A binder that settles on protein loops has to satisfy two kinds of chemistry at once. Exposed backbone groups need hydrogen-bond partners to replace the water they give up, while the nonpolar side chains between them need close-fitting cover. The site considered here, mostly loops with a few helical residues, poses this problem on a C-methyltransferase domain-containing protein from the Cyanobacteriota/Melainabacteria group. The binder is a nanobody. All structures and outcomes here come from computation, and no affinity has been measured.

Target sequence: MIKGIKMQYFEEFLKKINFEKQLKKMAKVYKNKKILIYGAGSFYEVLHSNYDLSCLNIIGISDKNKTAGNVQTLYGYPAIKPGDIKKINPDVILVGLPDPIYLIEALKIDYSGIKIAPLVNKDRIEFLREILKI

Starting nanobody: QVQLVESGGGLVQAGGSLRLSCAASGFTISSYYMHWYRQAPGKEREWVAAINGRIGYTHYADSVKGRFTISRDNAKNTVYLQMNSLKPEDTAVYYCNVYGTARLDPGAEYWGQGTQVTVSS

The predicted pose of the binder on its target:
């Protein structure tokens, strides 16, 4: 079975940045935090398929397009409409995009008072900056 | 081998209560979201409730909020659905479900065989 070039690129990127190591550190940093995943596209699909995210206390997943309408679950998590995120009141929103900067800034406006951070950091310096803000 | 076995269904009068169980084997429920679904004759399967096995965080469909309670016992590897104030429209086969992760055949869905709940008026 031949995977699409986009999926192979994401897999290689995640290995290059050693996402497994980031994930283990995030599990410690967010040990007692309720996490909502925002962004459920093809990059998140690669994350879900290749990494065991069960070490994170994920309480739901949201996506502007995929959690519209009557979708109740996505990737085995409760699907949360963007309009319901404040009711769920997660401690942290982790953005599941490969280049999340603009979405993070938009979400900070919409969900002020909730920590917004990347699920995947492109390098060690970015990762340390995010976890030291805590 | 992953297996989910539902039990506790039966016939009950409207306003009554039932407690369903889902015994899981082949994986540890504490690492997964566990779900209840139901399917009435001639209707699409409908999501009912979910519980995060690690922290016990719960979610409910609007149609059952305030009447149903999902819970789990990680030591028994079992999920429960306490159904109170039952209505005839709750009549359905109830299914337990888990969705695969990287450690459990990613993307696969596992279902039990279901347990019948019948609510008479």
């Amino acid at each position: 079975m031949i995977k699409g070039i986009k999926m192979q690129y994401f897999e290689e990127f995640l290995k290059k940045i050693n996402f497994e190591k980031q994930l283990k550190k995030m599990a410690k940093v967010y040990k007692n935090k309720k996490i909502l995943i925002y962004g459920a596209g093809s990059f998140y699909e690669v994350l879900h398929s290749n990494y065991d995210l069960s070490c994170l206390n994920i309480i739901g997943i949201s996506d502007k397009n995929k959690t519209a309408g009557n979708v109740q679950t996505l990737y085995g998590y409760p699907a949360i409409k963007p309009g319901d995120i404040k009711k769920i009141n997660p401690d942290v929103i982790l953005v599941g995009l490969p280049d999340p900067i603009y979405l993070i800034e938009a979400l900070k406006i919409d969900y002020s008072g909730i920590k917004i951070a990347p699920l995947v950091n492109k390098d060690r310096i970015e990762f340390l900056r995010e976890i030291l803000k805590i | 081998q992953v297996q989910l076995v539902e039990s506790g269904g039966g016939l009950v009068q409207a306003g009554g209560s039932l407690r369903l169980s889902c015994a899981a084997s082949g994986f540890t429920i504490s690492s997964y979201y566990m779900h209840w679904y139901r399917q009435a004759p001639g209707k699409e399967r409908e999501w009912v409730a979910a519980i995060n096995g690690r922290i016990g965080y719960t979610h409910y469909a609007d149609s059952v909020k305030g009447r149903f309670t999902i819970s789990r016992d990680n030591a028994k590897n079992t999920v429960y659905l306490q159904m109170n104030s039952l209505k005839p429209e709750d009549t359905a086969v109830y299914y337990c479900n888990v969705y695969g992760t990287a450690r459990l055949d990613p993307g696969a869905e596992y279902w039990g065989q279901g347990t019948q709940v019948t609510v008479s008026s």

Numbering runs sequentially along each chain, without an antibody scheme, and all mutations are in the nanobody. At the start, its CDR1 and CDR2 loops lie mainly against target residues 55 to 59 and 76 to 78. CDR3 covers target residues 48 to 52, and framework Tyr37 and Trp47 meet target Thr73.

## Round 1: positions 101 and 102

CDR3 receives asparagine in place of Thr101, which grazes target His48 and Asp52, and proline in place of Ala102, which rests on target Asn50 and Tyr51. The predicted effect is strongly negative. No reliable complex emerges, and although proline may constrain the loop, the pair cannot show which mutation is responsible.

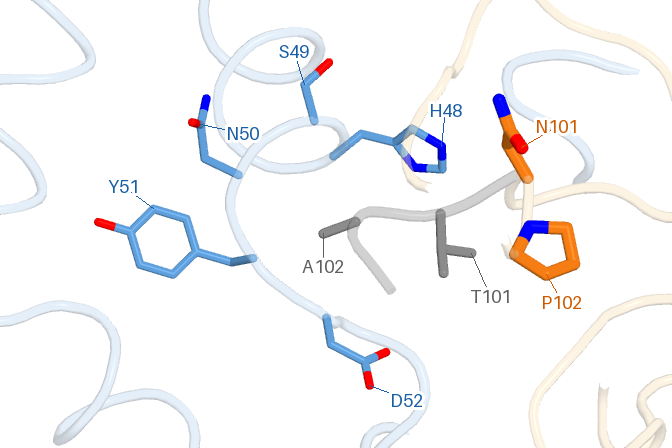
Asn101 and Pro102 are overlaid on the earlier pose near target His48 to Asp52, with old side chains gray, new ones orange and target residues blue. Throughout, dashed lines are the polar contacts of just the one model drawn; the text counts only contacts that most of the models share.

## Round 2: positions 54 and 99

Asparagine in place of Arg54 alters a CDR2 residue lying against target Cys55. Threonine in place of Tyr99 alters a CDR3 residue that covers target His48, Tyr75 and Gly76. The variant scores below the starting design. Asn54 hydrogen-bonds to target Asn57, while Thr99 keeps target Tyr75 and Gly76 but leaves His48 to the binder's Thr101. Shorter side chains may cover this surface less well.

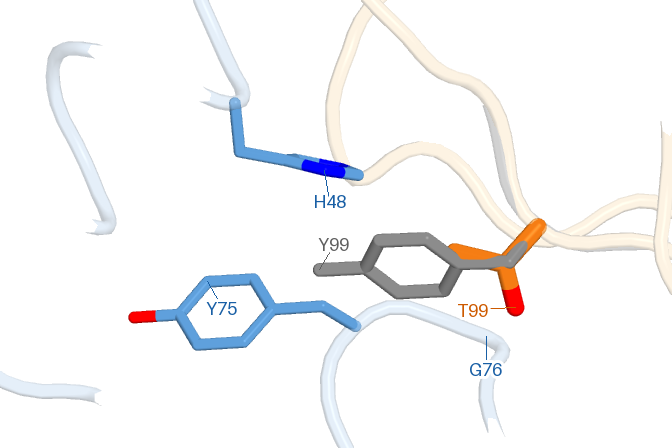
Threonine replaces Tyr99 beside target His48, Tyr75 and Gly76.

## Round 3: positions 52 and 103

This round puts phenylalanine in place of Asn52, which hydrogen-bonds to the backbone of target Ile58, and leucine in place of Arg103, which forms a salt bridge with target Asp52. Together they are predicted to diminish binding sharply. The model finds no dependable pose, plausibly because neither nonpolar side chain can supply the polar interaction it displaces.

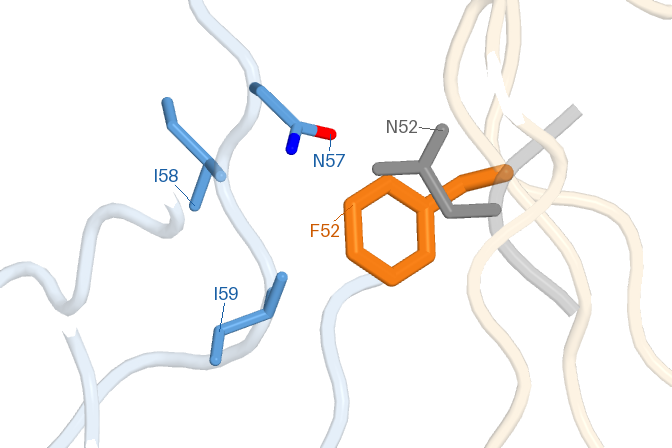
Phenylalanine replaces Asn52 near target Asn57, Ile58 and Ile59.

## Round 4: positions 99 and 102

CDR3 takes phenylalanine in place of Tyr99, the ring against target His48, Tyr75 and Gly76, and glycine in place of Ala102, next to target Asn50 and Tyr51. The pair is expected to reduce affinity greatly. Its placement on the target is uncertain. Glycine may loosen the loop, or the tyrosine hydroxyl may matter.

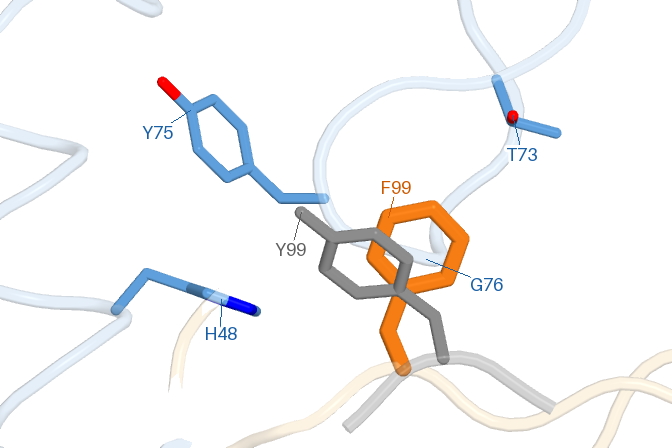
Phenylalanine replaces Tyr99 among target His48, Thr73, Tyr75 and Gly76.

## Round 5: position 102

Proline in place of Ala102 now comes alone, at the contact with target Asn50 and Tyr51. Its predicted effect is negative. The ring touches everything from target Ser49 to Asp52, but the binder's Gly100 loses its backbone hydrogen bond to target His48. Proline restricts backbone geometry, and the wider contact apparently does not repay the disturbance.

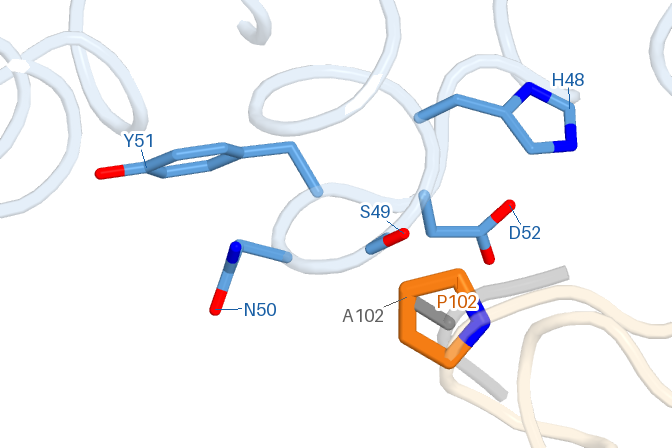
Proline replaces Ala102 along target His48 to Asp52.

## Round 6: positions 33 and 55

In CDR1, arginine in place of Tyr33 changes a residue that packs against target Ile59, Tyr77 and Pro78 and hydrogen-bonds to the Ile59 backbone. In CDR2, valine in place of Ile55 shortens a side chain touching target Asn57. The result scores far below the starting design, with no convincing pose. A charge may suit the largely nonpolar patch poorly, though valine could contribute.

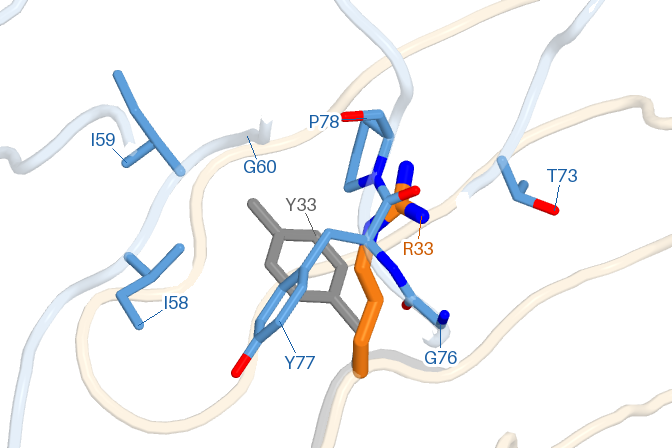
Arg33 is overlaid on the earlier pose near target Ile59, Tyr77 and Pro78.

## Round 7: position 54

Aspartate in place of Arg54 reverses a charge beside target Cys55. This mutation is predicted to diminish binding severely, and the nanobody can no longer be placed with confidence. Arginine has no salt bridge here, so the cause may be lost reach, or an acid brought near the target's backbone carbonyls.

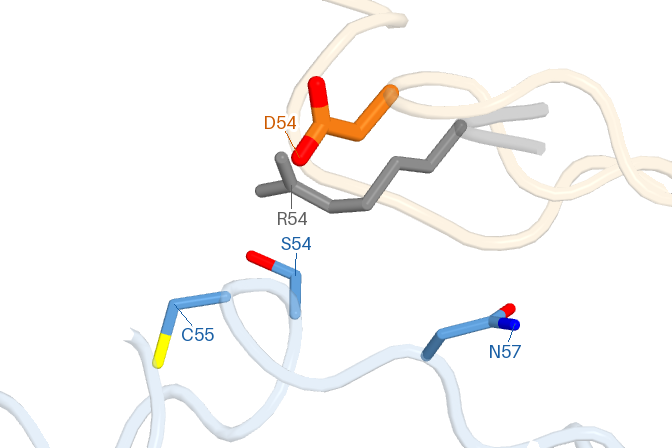
Aspartate replaces Arg54 beside target Ser54, Cys55 and Asn57.

## Round 8: position 101

Asparagine in place of Thr101 is tried alone, where threonine only brushes target His48 and Asp52. It is expected to enhance affinity, and the variant becomes the best design so far. Asn101 touches the target just as lightly, but its neighbor Ala102 gains a backbone-to-backbone hydrogen bond with target His48. The benefit is probably indirect, since asparagine adopts turn conformations that branched threonine disfavors. Round 1 shows that it does not survive pairing with Pro102.

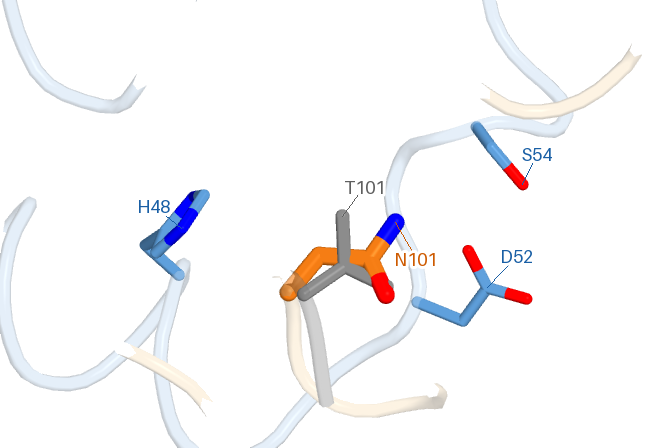
Asparagine replaces Thr101 near target His48, Asp52 and Ser54.

## Round 9: position 52

Aspartate in place of Asn52 keeps the shape of the residue bonded to the backbone of target Ile58. The predicted effect is heavily negative, and no trustworthy pose remains. Asparagine can donate a hydrogen bond to a carbonyl, whereas ionized aspartate cannot. A need for a donor would also fit the phenylalanine of round 3.

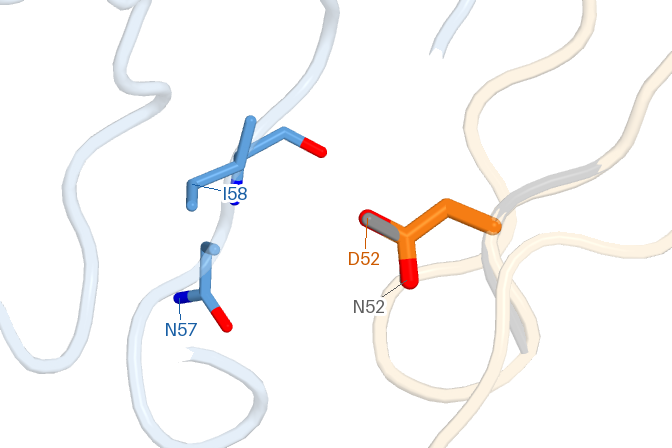
Asp52 of the binder is overlaid on the earlier pose beside target Asn57 and Ile58.

## Round 10: position 31

Isoleucine in place of Ser31 enlarges a CDR1 residue that scarcely reaches target Ser54. The variant scores below the best design so far. Ile31 does pack against that serine, but a hydrocarbon may gain little from a small polar partner at the rim.

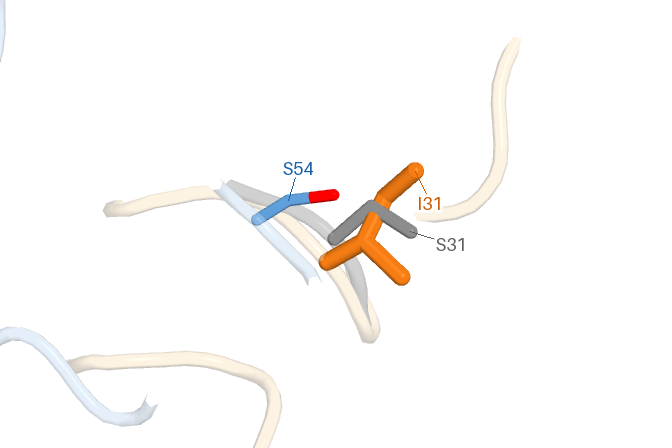
Isoleucine replaces Ser31 next to target Ser54.

## Round 11: positions 35 and 57

Asparagine in place of His35 changes a CDR1 residue that touches target Thr73 and hydrogen-bonds to the backbone of target Gly76. Leucine in place of Tyr57 changes a CDR2 residue lying on target Lys34 and Ile59. A large reduction in affinity is expected. The complex is not confidently modelled, and either lost ring could be the cause.

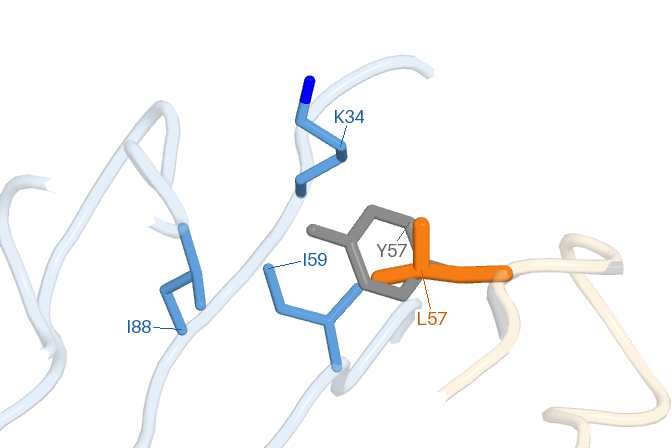
Leu57 is overlaid on the earlier pose near target Lys34, Ile59 and Ile88.

## Round 12: position 50

Tyrosine in place of Ala50 puts a large ring where CDR2 makes only faint contact with target Pro78. This scores far below the best design so far. Tyr50 packs against target Pro78 and hydrogen-bonds to the backbone of target Ile58, and the binder's Trp47 gains a backbone hydrogen bond to target Gln72. However, the binder's Tyr33 loses its hold on target Ile59 and Pro78, suggesting that the new ring crowds it out.

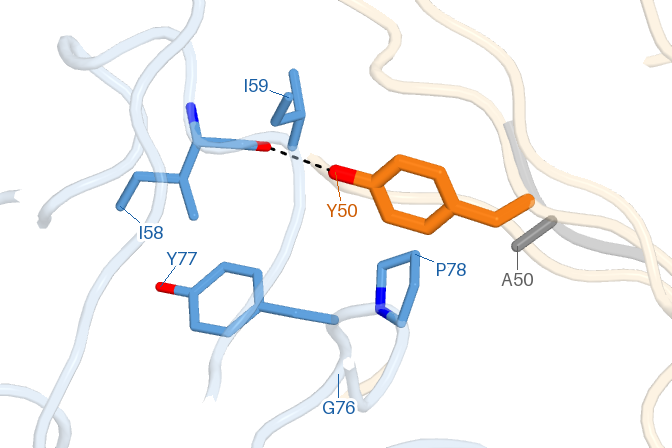
Tyrosine replaces Ala50 near target Ile58, Ile59 and Pro78.

## Round 13: positions 33 and 103

Phenylalanine in place of Tyr33 removes the hydroxyl from the residue that covers target Ile59, Tyr77 and Pro78 and bonds to the Ile59 backbone. Lysine in place of Arg103 changes the salt-bridge partner of target Asp52. The pair is predicted to boost binding, and both mutations are carried forward. Phe33 keeps the packing without the hydrogen bond, and Lys103 keeps the salt bridge. Ring and charge seem to be the useful features, although neither mutation can be credited alone.

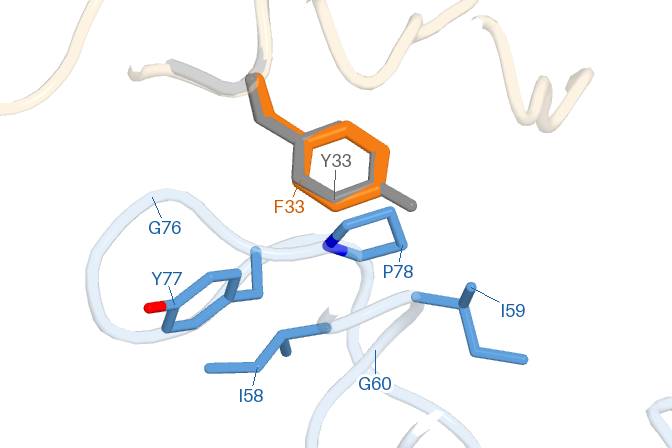
Phenylalanine replaces Tyr33 against target Ile59, Tyr77 and Pro78.

## Round 14: positions 55 and 106

Proline in place of Ile55 alters the CDR2 contact with target Asn57, and threonine in place of Pro106 alters the CDR3 contact with target Ser49. Their predicted effect is strongly negative, with no settled pose. Stiffening one loop or relaxing the other could misalign the nearby hydrogen bonds.

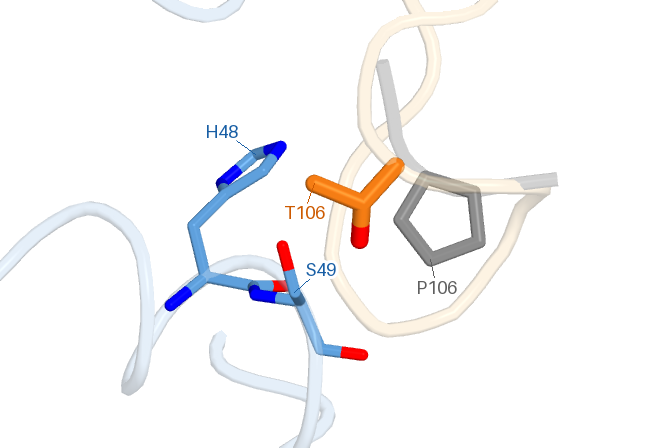
Thr106 is overlaid on the earlier pose near target His48 and Ser49.

## Round 15: positions 54 and 99

Serine in place of Arg54 shortens a residue that now both touches target Cys55 and hydrogen-bonds to target Asn57. Aspartate in place of Tyr99 puts an acid against target His48, Tyr75 and Gly76. The variant is expected to reduce affinity markedly and yields no credible complex. As in round 2, both side chains shrink, and burying a charge may add to the cost.

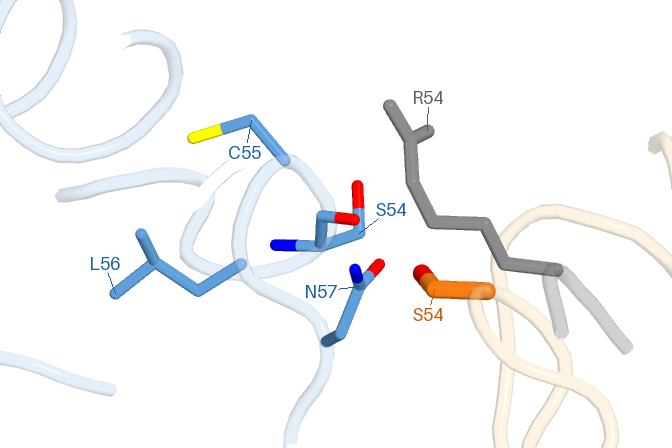
Ser54 of the binder is overlaid on the earlier pose beside target Ser54 to Asn57.

## Round 16: position 101

Threonine in place of Asn101 restores the original residue where asparagine skims target His48, Asp52 and Ser54. The reversal is predicted to diminish binding. Thr101 grazes only target His48. Such light contacts explain little, but the preference for asparagine holds in a second background.

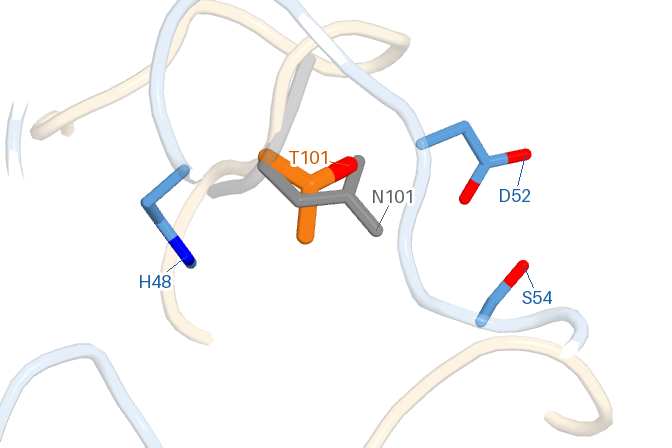
Threonine replaces Asn101 near target His48, Asp52 and Ser54.

## Round 17: positions 59 and 106

Tryptophan in place of His59 enlarges a CDR2 residue that hydrogen-bonds to the backbone of target Ile59 and rests on target Pro78. Glutamine in place of Pro106 changes the contact with target Ser49. The pair scores far below the best design so far. Trp59 spreads over target Pro78, Ile80 and Ile88, Gln106 still meets target Ser49, and Phe33 reaches target Ile58. Yet position 59 loses its hydrogen bond, as does Ala102 with target His48, and these losses may outweigh the added packing.

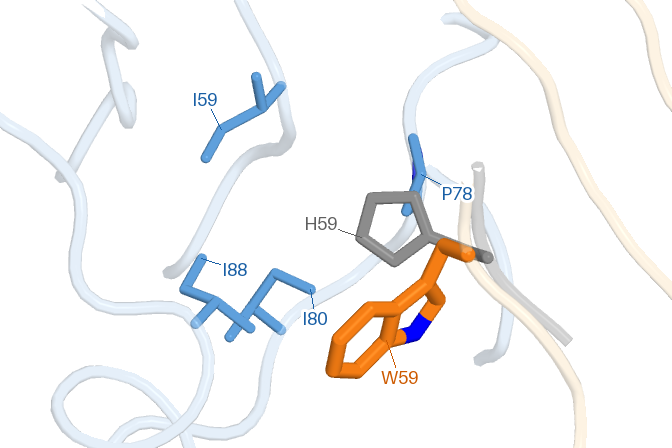
Tryptophan replaces His59 near target Ile59, Pro78, Ile80 and Ile88.

## Round 18: positions 102 and 106

CDR3 takes threonine in place of Ala102, which bonds to the backbone of target His48 and touches target Asn50 and Tyr51, and histidine in place of Pro106, beside target Ser49. The predicted effect is large and negative. Both new residues touch target Ser49, His106 with a hydrogen bond. However, position 102 loses its backbone bond and Tyr99 slips off target His48, which suggests a displaced loop.

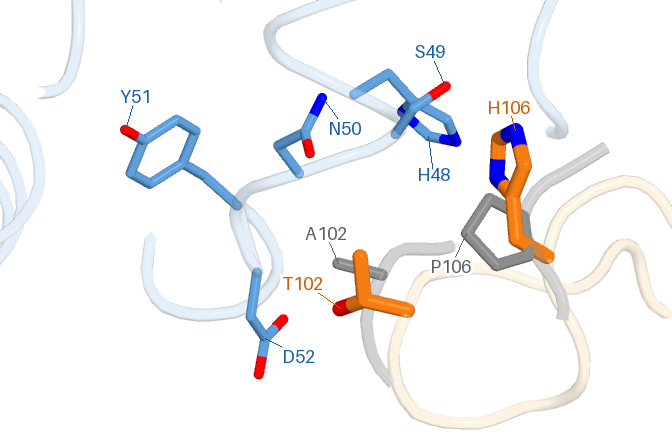
Thr102 and His106 replace alanine and proline along target His48 to Asp52.

## What the predictions favor

The best design overall comes from round 13 and carries Phe33, Asn101 and Lys103. It scores far above the starting nanobody, and its interface is modelled with confidence.

Final nanobody: QVQLVESGGGLVQAGGSLRLSCAASGFTISSYFMHWYRQAPGKEREWVAAINGRIGYTHYADSVKGRFTISRDNAKNTVYLQMNSLKPEDTAVYYCNVYGNAKLDPGAEYWGQGTQVTVSS

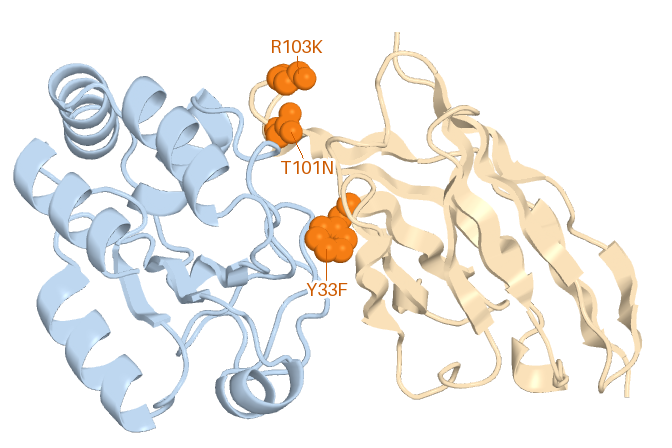
The final complex shows the target in pale blue, the binder in pale orange and the side chains that differ from the start as orange spheres.

The predictions favor a binder that pairs with the target's exposed backbone. Asn52 bonds to target Ile58, His59 to target Ile59 and His35 to target Gly76, while the backbones of Gly100 and Ala102 engage target His48. Position 52 appears to need a compact donor, and CDR3 does best with asparagine at 101 followed by alanine.

Around these bonds, the favored design has an aromatic ring at 33 over target Ile59, Tyr77 and Pro78, with a small residue at 50 to leave it room. It keeps a positive charge at 103 for target Asp52 and a long arginine at 54 for target Cys55 and Asn57. Ile55, Tyr57, Tyr99 and Pro106 add packing, though the evidence for them, as for His35, His59 and the charge at 103, comes only from paired mutations. Framework Tyr37 and Trp47 hold target Thr73 and remain untested.

The predictions disfavor acids at binder positions 52 and 54, proline at 102, and added bulk at 31 or 50. On this site, extra contact is a poor trade when it costs an established backbone hydrogen bond or displaces a well-seated ring.